Side-chain swaps in a minibinder against Wag31

The target was the cell wall synthesis protein Wag31 from Amycolatopsis.

Target sequence: MSFSTEVEFGNSPIGRRGYAKADVDAFVGRIAKTFAGEDDLTAAEVHHVMFAKPLIGKRGYDEREVDEFLDAVEEELISRTGVRVHRLPTQAADERNPAQQLQDS

Starting binder: GPPYVNSAVYYDPKTGYFTIDIDAGDDDKVYFYNNFILDDKNYKISGSVDVKNETFTITVDVDGVEKTITAKMKVYKKDDKPKVKLLFKIQ

Co-folded model of the target and the binder:
């Protein structure tokens, strides 16, 4: 079973700008090449990607559809590589943020 | 005043970018704070998000020194809930 990168996105709804189509298309092209072994996108790069807004007067792709696809791509890359996005553990707040300390009295 | 909310910070060593996933819940405006160690340096990240207007502030302090950064914000939906992501890189 192979993950398909052949995807079509609808236009953003009226009142929402969406994502610039050229930016999305270029990134989807990199995704397809990565699954073909011709590029090296990582789950972290997919997690971090942000697209420009379309030019004034142009409709972009529906943000929800693009985001859902990218979530699936991120999970597929994790499945293939075993490498997740590197989360940084938060320090204990009571030593570094006095506003969050609890008073026991 | 706006509430402080939970956040999760992720780092990509390949590109040098950080992302902050901020759980704004149902609030229009929130504050966030996070503190972590990376490469033996103490990072403190704080700021605010205005979800409705899609504006934000962010301050990054590394070992007591405020850093110059570039940052972008994205508001998106996951499981039918609004989520906020900030992407930043130290210059």
């Amino acid at each position: 079973m192979s993950f398909s990168t052949e995807v079509e996105f609808g236009n953003s709804p009226i009142g929402r700008r969406g994502y610039a189509k050229a930016d999305v298309d270029a990134f989807v092209g990199r995704i397809a090449k990565t699954f073909a072994g011709e590029d090296d996108l990582t789950a972290a790069e997919v997690h971090h990607v942000m697209f420009a807004k379309p030019l004034i007067g142009k409709r972009g792709y529906d943000e929800r559809e693009v985001d859902e696809f990218l979530d699936a791509v991120e999970e597929e890359l994790i499945s293939r590589t075993g490498v997740r996005v590197h989360r940084l553990p938060t320090q204990a707040a009571d030593e570094r943020n006095p506003a969050q300390q609890l008073q026991d009295s | 005043g706006p509430p402080y909310v939970n956040s999760a910070v992720y780092y990509d060593p390949k590109t040098g970018y950080f992302t902050i996933d901020i759980d704004a819940g149902d609030d229009d405006k929130v504050y966030f704070y996070n503190n972590f160690i990376l490469d033996d340096k103490n990072y403190k990240i704080s700021g605010s998000v205005d979800v409705k207007n899609e504006t934000f502030t962010i301050t990054v302090d590394v070992d007591g020194v405020e850093k110059t950064i570039t940052a972008k914000m994205k508001v998106y939906k996951k499981d039918d809930k609004p989520k906020v992501k900030l992407l930043f890189k130290i210059q």

All structures and binding effects here are model predictions, and experiments might show otherwise.

The first design changed binder valine 9 to tryptophan, aspartate 12 to asparagine and phenylalanine 36 to asparagine. Predicted affinity fell sharply, so the starting binder remained the parent, the best design so far. Val9 had hydrogen-bonded backbone to backbone with target Leu88, Phe36 had packed against that leucine, and Asp12 against target Ala44 and His48. The variant could not be placed reliably, perhaps partly because asparagine is a poor partner for leucine.

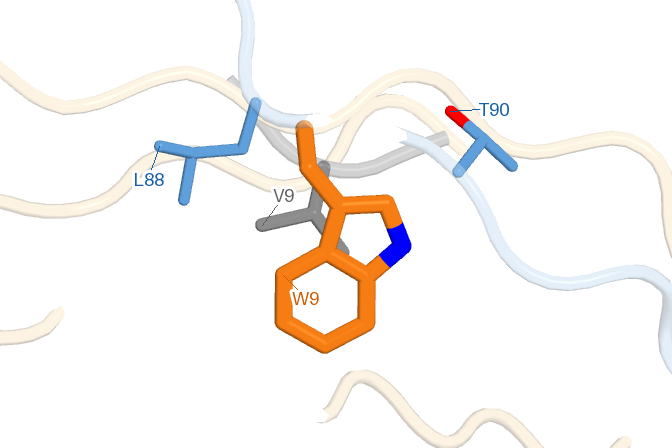
Valine 9 to tryptophan beside target Leu88 and Thr90, with the old side chain gray, the new one orange and target residues blue. In every panel, a dashed line is a polar contact in that particular model; the text follows the consensus of the predictions, so the two can differ.

Swapping asparagine 34 to serine, lysine 44 to glutamine and lysine 74 to tyrosine sent predicted affinity far down. Binder Asn34 had hydrogen-bonded to target Thr90, and Lys74 had bonded to target Tyr19 and formed a salt bridge with Asp67. Tyrosine cannot supply that charge, though no dependable complex emerged to show what mattered.

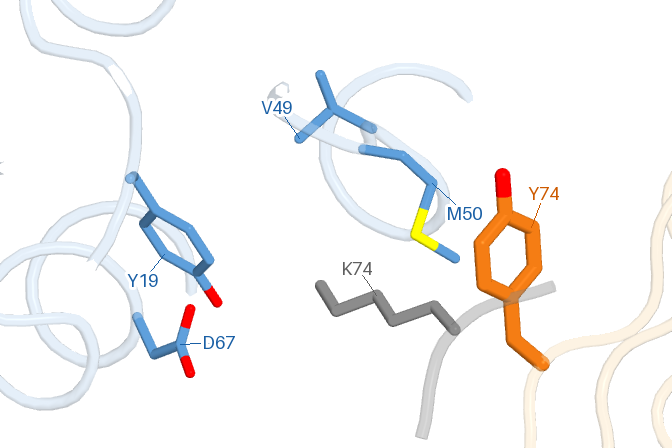
Lysine 74 to tyrosine, with target Tyr19, Met50 and Asp67.

With alanine 8 to isoleucine, tyrosine 76 to phenylalanine and lysine 85 to isoleucine, predicted affinity fell steeply and the binding arrangement became uncertain. The first two positions had only grazed the target, but binder Lys85 had hydrogen-bonded to the backbone of target His47, which an isoleucine side chain cannot do.

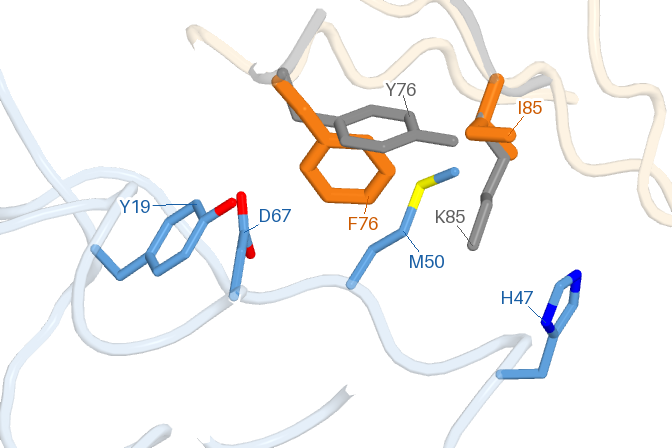
Tyrosine 76 to phenylalanine and lysine 85 to isoleucine, overlaid on the parent's pose near target His47, Met50 and Asp67.

Next came serine 7 to methionine, aspartate 12 to histidine, lysine 74 to arginine and tyrosine 76 to tryptophan. The fall in predicted affinity was large. Arginine kept the positive charge that had faced target Asp67, but every swap added bulk. Crowding was plausible, although the modelled complex was too doubtful to confirm it.

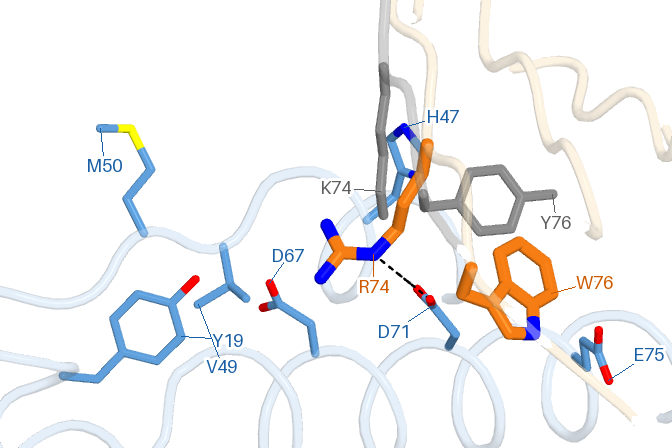
Lysine 74 to arginine and tyrosine 76 to tryptophan, with target Tyr19, Met50 and Asp67.

Threonine 19 to serine, on its own, raised predicted affinity. Binder Ser19 kept threonine's hydrogen bond and packing with target His48 and added a backbone hydrogen bond to it. Nearby, binder Lys85 moved its bond from the backbone of target His47 to the side chain, and binder Asp12 left His48. Removing a methyl group may have let these histidines settle more comfortably. This design became the parent.

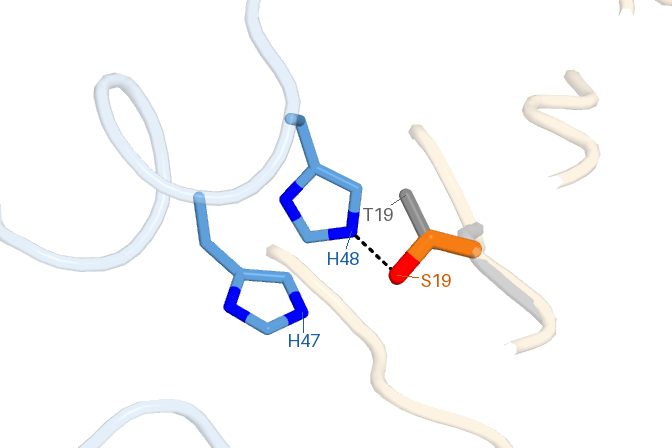
Threonine 19 to serine, with target His47 and His48.

When tyrosine 10 to phenylalanine joined tyrosine 33 to histidine, phenylalanine 36 to tryptophan and leucine 87 to methionine, predicted affinity fell. Binder Trp36 still lay against target Leu88. However, position 10 lost target His47, position 87 lost target Met50, and position 33 let go of target Asp94, Asn97 and Pro98. The thinner packing probably contributed.

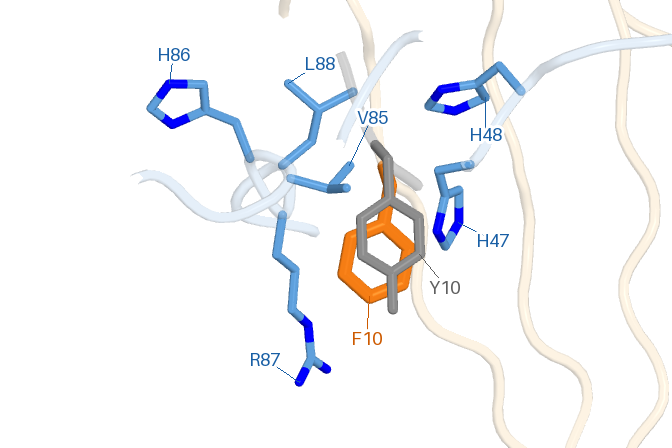
Tyrosine 10 to phenylalanine, with target His47, Val85 and Arg87.

Tyrosine 10 to phenylalanine alone left predicted affinity about level, and the parent stayed. The ring still rested on target Val85 and Arg87, trading His47 for His86, while binder Ser19 lost its backbone bond. The hydroxyl seemed dispensable, which pointed to the other swaps as the source of the preceding fall.

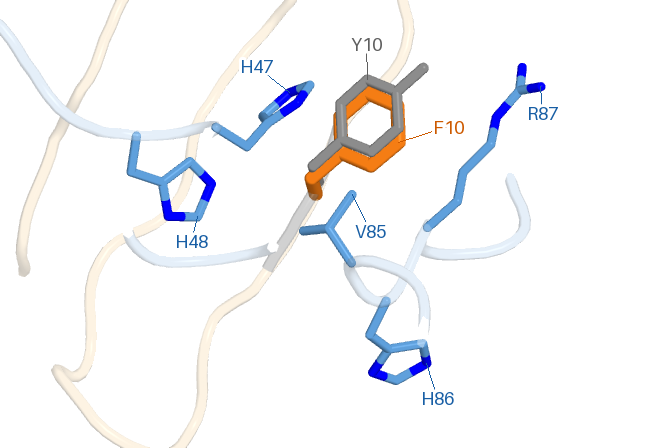
Tyrosine 10 to phenylalanine, with target Val85, His86 and Arg87.

Combining tyrosine 10 to phenylalanine with aspartate 12 to arginine and asparagine 34 to aspartate lowered predicted affinity greatly, leaving no trustworthy complex. The latter swaps were the likelier causes: one put a long, positive side chain where a short acid had met target Ala44, and the other removed a possible hydrogen-bond donor to target Thr90.

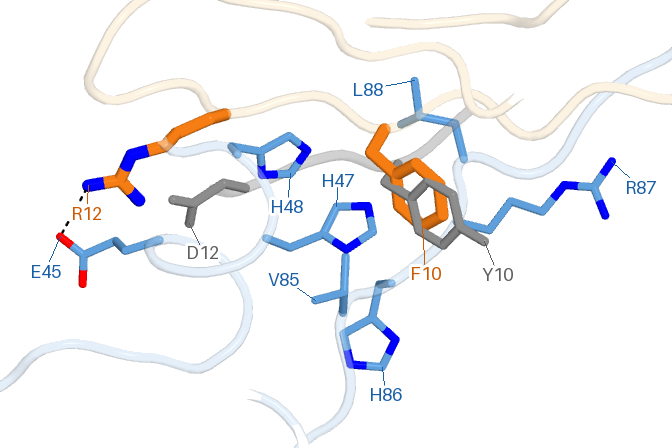
Tyrosine 10 to phenylalanine and aspartate 12 to arginine, with target Glu45, His48 and His86.

Another design carried tyrosine 10 to methionine, aspartate 21 to lysine, asparagine 35 to histidine and lysine 78 to glutamine. Predicted affinity dropped far below the parent's. Yet binder Met10 kept the same partners, and His35 preserved the backbone pairing with target Gln91. Binder Lys14 lost its hydrogen bond to the backbone of target Asp40, but the contacts hardly explained so large a fall.

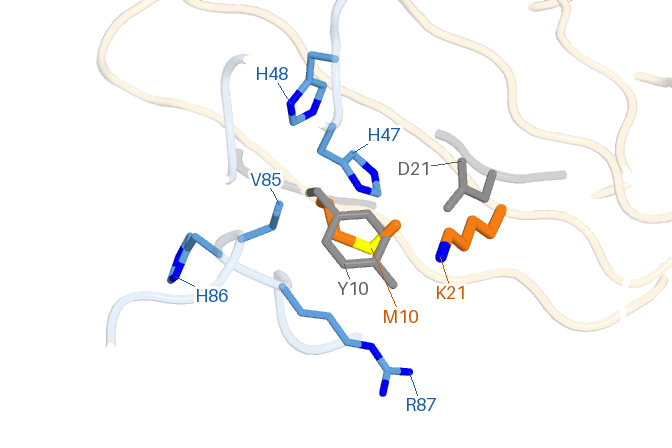
Tyrosine 10 to methionine and aspartate 21 to lysine, with target His47, Val85 and Arg87.

After tyrosine 17 to glutamate, predicted affinity was essentially unchanged, and the swap was not kept. Either side chain merely brushed target His48, which probably explained the tolerance. Small shifts elsewhere, including binder Lys14 approaching the like-charged target Arg30, had no evident net effect.

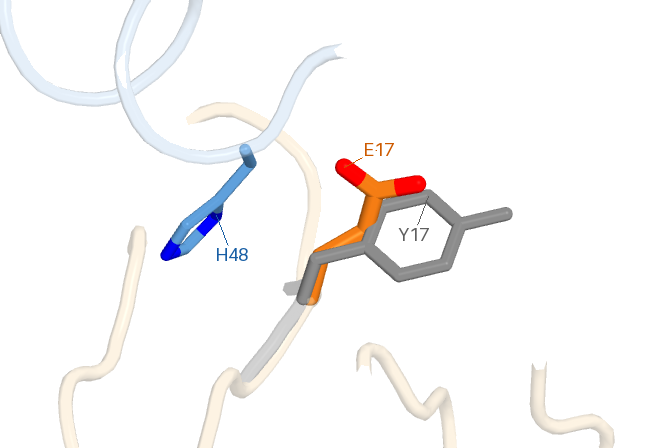
Tyrosine 17 to glutamate, with target His48.

Valine 9 to methionine, serine 19 to asparagine, lysine 85 to leucine and leucine 87 to threonine together brought a steep fall in predicted affinity. The last three binder positions had shared the target patch of His47, His48 and Met50. Reshaping them all may have spoiled that fit, but the new contacts could not be established.

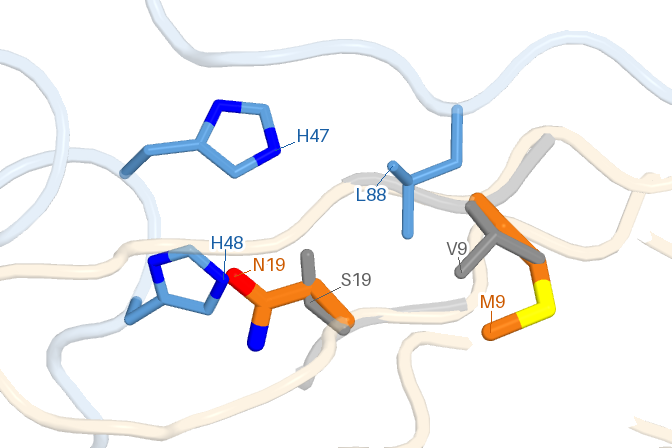
Valine 9 to methionine and serine 19 to asparagine, overlaid on the parent's pose near target His47, His48 and Leu88.

With isoleucine 69 to valine, methionine 73 to isoleucine and lysine 85 to methionine, predicted affinity rose. Position 69 stayed off the interface, and position 73 still only skimmed target Met50. Binder Met85 gave up lysine's hydrogen bond to target His47 but packed against His48 as well as Met50, a surface that may suit a flexible, nonpolar chain. Elsewhere, binder Glu54 gained a salt bridge to target Lys53, and binder Asn6 a hydrogen bond to target Gln103. No swap could be credited alone, and all three passed into the new parent.

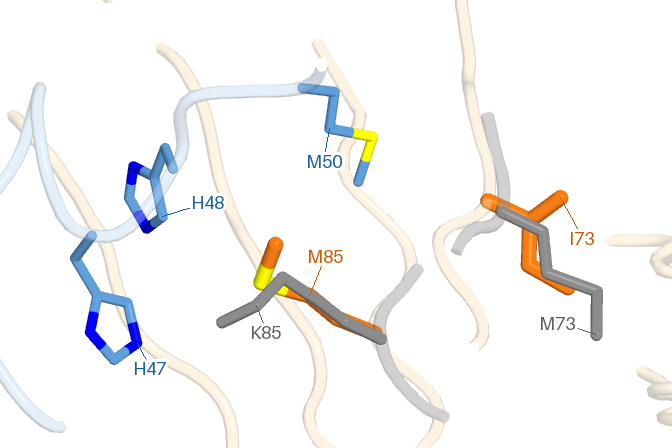
Lysine 85 to methionine and methionine 73 to isoleucine, with target His47, His48 and Met50.

Changing tyrosine 10 to glutamine, asparagine 34 to serine, lysine 72 to tryptophan and isoleucine 73 to tryptophan made predicted affinity plunge. The binder lost the ring that had covered target Val85 through Arg87 and the amide that had bonded to target Thr90, while gaining bulk near target Met50. Any of these could have left its placement unresolved.

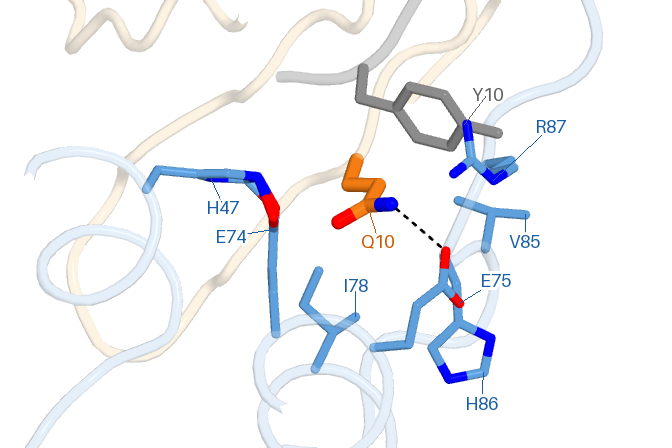
Tyrosine 10 to glutamine, with target Val85, His86 and Arg87.

Then came tyrosine 10 to phenylalanine, glycine 16 to lysine, tyrosine 17 to glutamate and lysine 29 to glutamate. Predicted affinity rose, making this the parent. Binder Phe10 kept its packing against target Val85 through Arg87, Glu17 stayed at the fringe, and positions 16 and 29 had no lasting target contact before or after. The contacts did not explain the gain. Since the swaps at 10 and 17 had each been neutral in an earlier parent, the other two, or the combination, may have mattered.

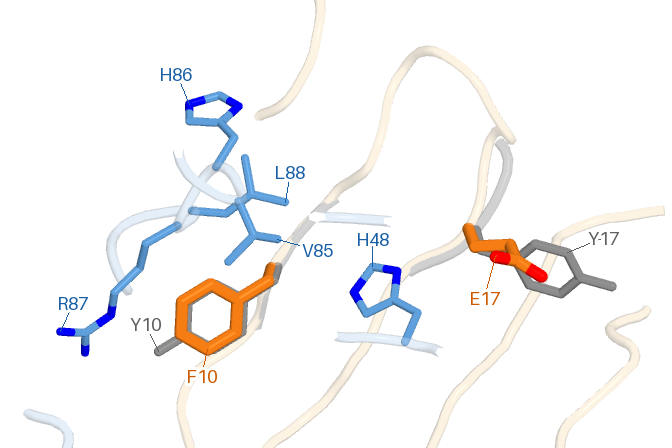
Tyrosine 10 to phenylalanine and tyrosine 17 to glutamate, with target His48, Val85, His86 and Arg87.

Alanine 8 to histidine, lysine 74 to alanine and methionine 85 to leucine cut predicted affinity severely, and no clear binding mode remained. Alanine could not replace binder Lys74's salt bridge to target Asp67, and branched leucine may have fitted target His48 and Met50 less well than methionine had.

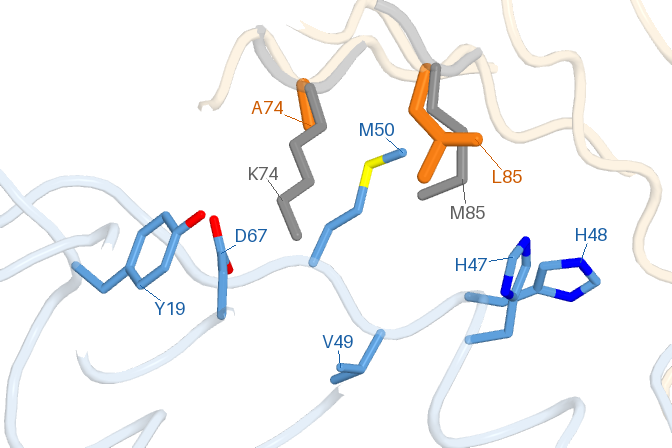
Methionine 85 to leucine and lysine 74 to alanine, overlaid on the parent's pose near target His48, Met50 and Asp67.

For lysine 14 to serine, glutamate 17 to serine, phenylalanine 18 to tyrosine and phenylalanine 36 to methionine, predicted affinity fell a long way. Binder Lys14 had formed salt bridges with target Asp40 and Glu45, whereas Ser14 scarcely reached target Thr42. Binder Tyr18 and Met36 still met target Leu88, but the binder shifted and its Ile37 left target Gln91. The lost charge pairing was a likely contributor.

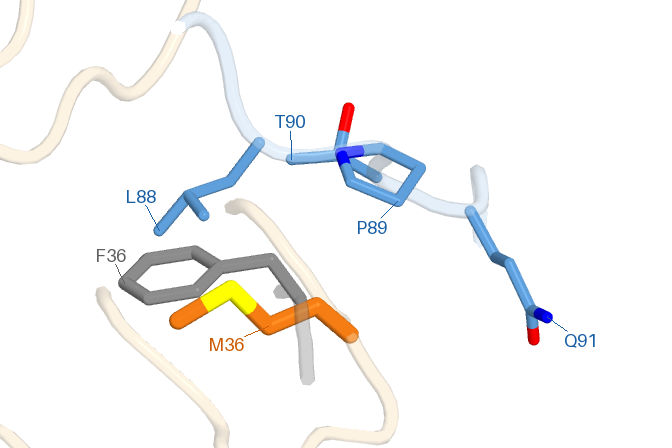
Phenylalanine 36 to methionine, with target Leu88, Thr90 and Gln91.

A design with tyrosine 4 to valine, alanine 8 to tyrosine, tyrosine 11 to leucine and methionine 85 to tyrosine showed a large fall in predicted affinity. It removed the rings that had leaned on target Ala99 and Leu88, and put a rigid ring where methionine had met target His48 and Met50. Without a credible complex, the cause stayed open.

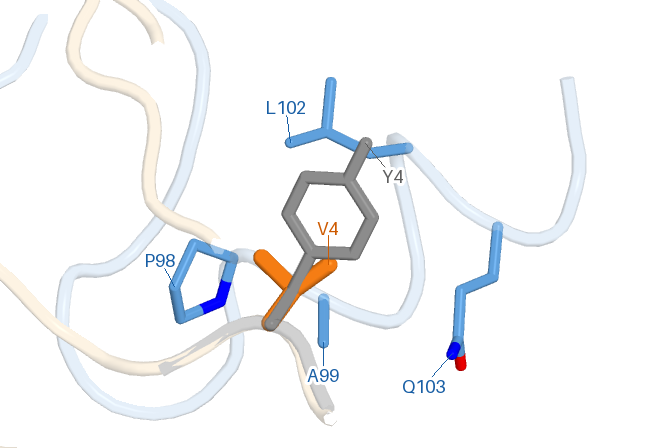
Tyrosine 4 to valine, overlaid on the parent's pose near target Pro98 and Ala99.

The best design overall therefore carried Phe10, Lys16, Glu17, Ser19, Glu29, Val69, Ile73 and Met85. Its predicted affinity was far above the starting binder's, and its interface was modelled with confidence.

Final binder: GPPYVNSAVFYDPKTKEFSIDIDAGDDDEVYFYNNFILDDKNYKISGSVDVKNETFTITVDVDGVEKTVTAKIKVYKKDDKPKVMLLFKIQ

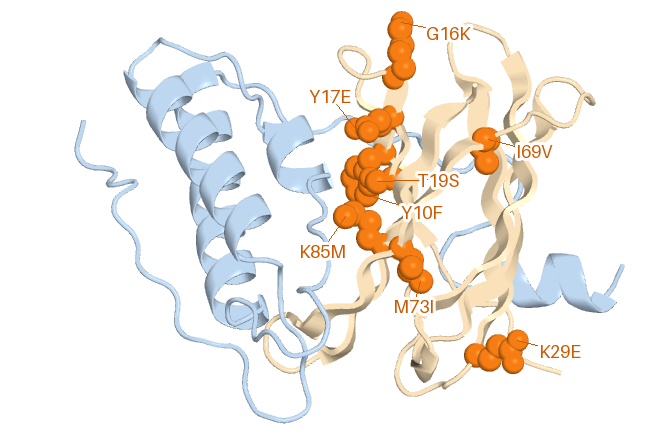
The whole final complex, with the target pale blue, the binder pale orange and side chains that differ from the start as orange spheres.

The predictions favored a binder whose backbone at positions 9, 11 and 35 paired with target Leu88, His86 and Gln91. Aromatic side chains lined that stretch: tyrosine or phenylalanine at 10 against target Val85 through Arg87, and Tyr11, Phe18 and Phe36 around target Leu88. Binder Asn34 supplied a hydrogen bond to target Thr90.

At target His48 and Met50, the favored binder offered a small hydroxyl side chain at 19, flexible methionine at 85 and leucine at 87. Its lysines at 14, 74 and 78 faced the target's acids, and its Glu54 faced target Lys53. The predictions went against designs that removed the charge at 14 or 74, put branched or aromatic side chains at 85, replaced Asp12 or Asn34, or added several bulky residues at once. Those warnings all came from combined swaps, and only serine at 19 raised predicted affinity on its own.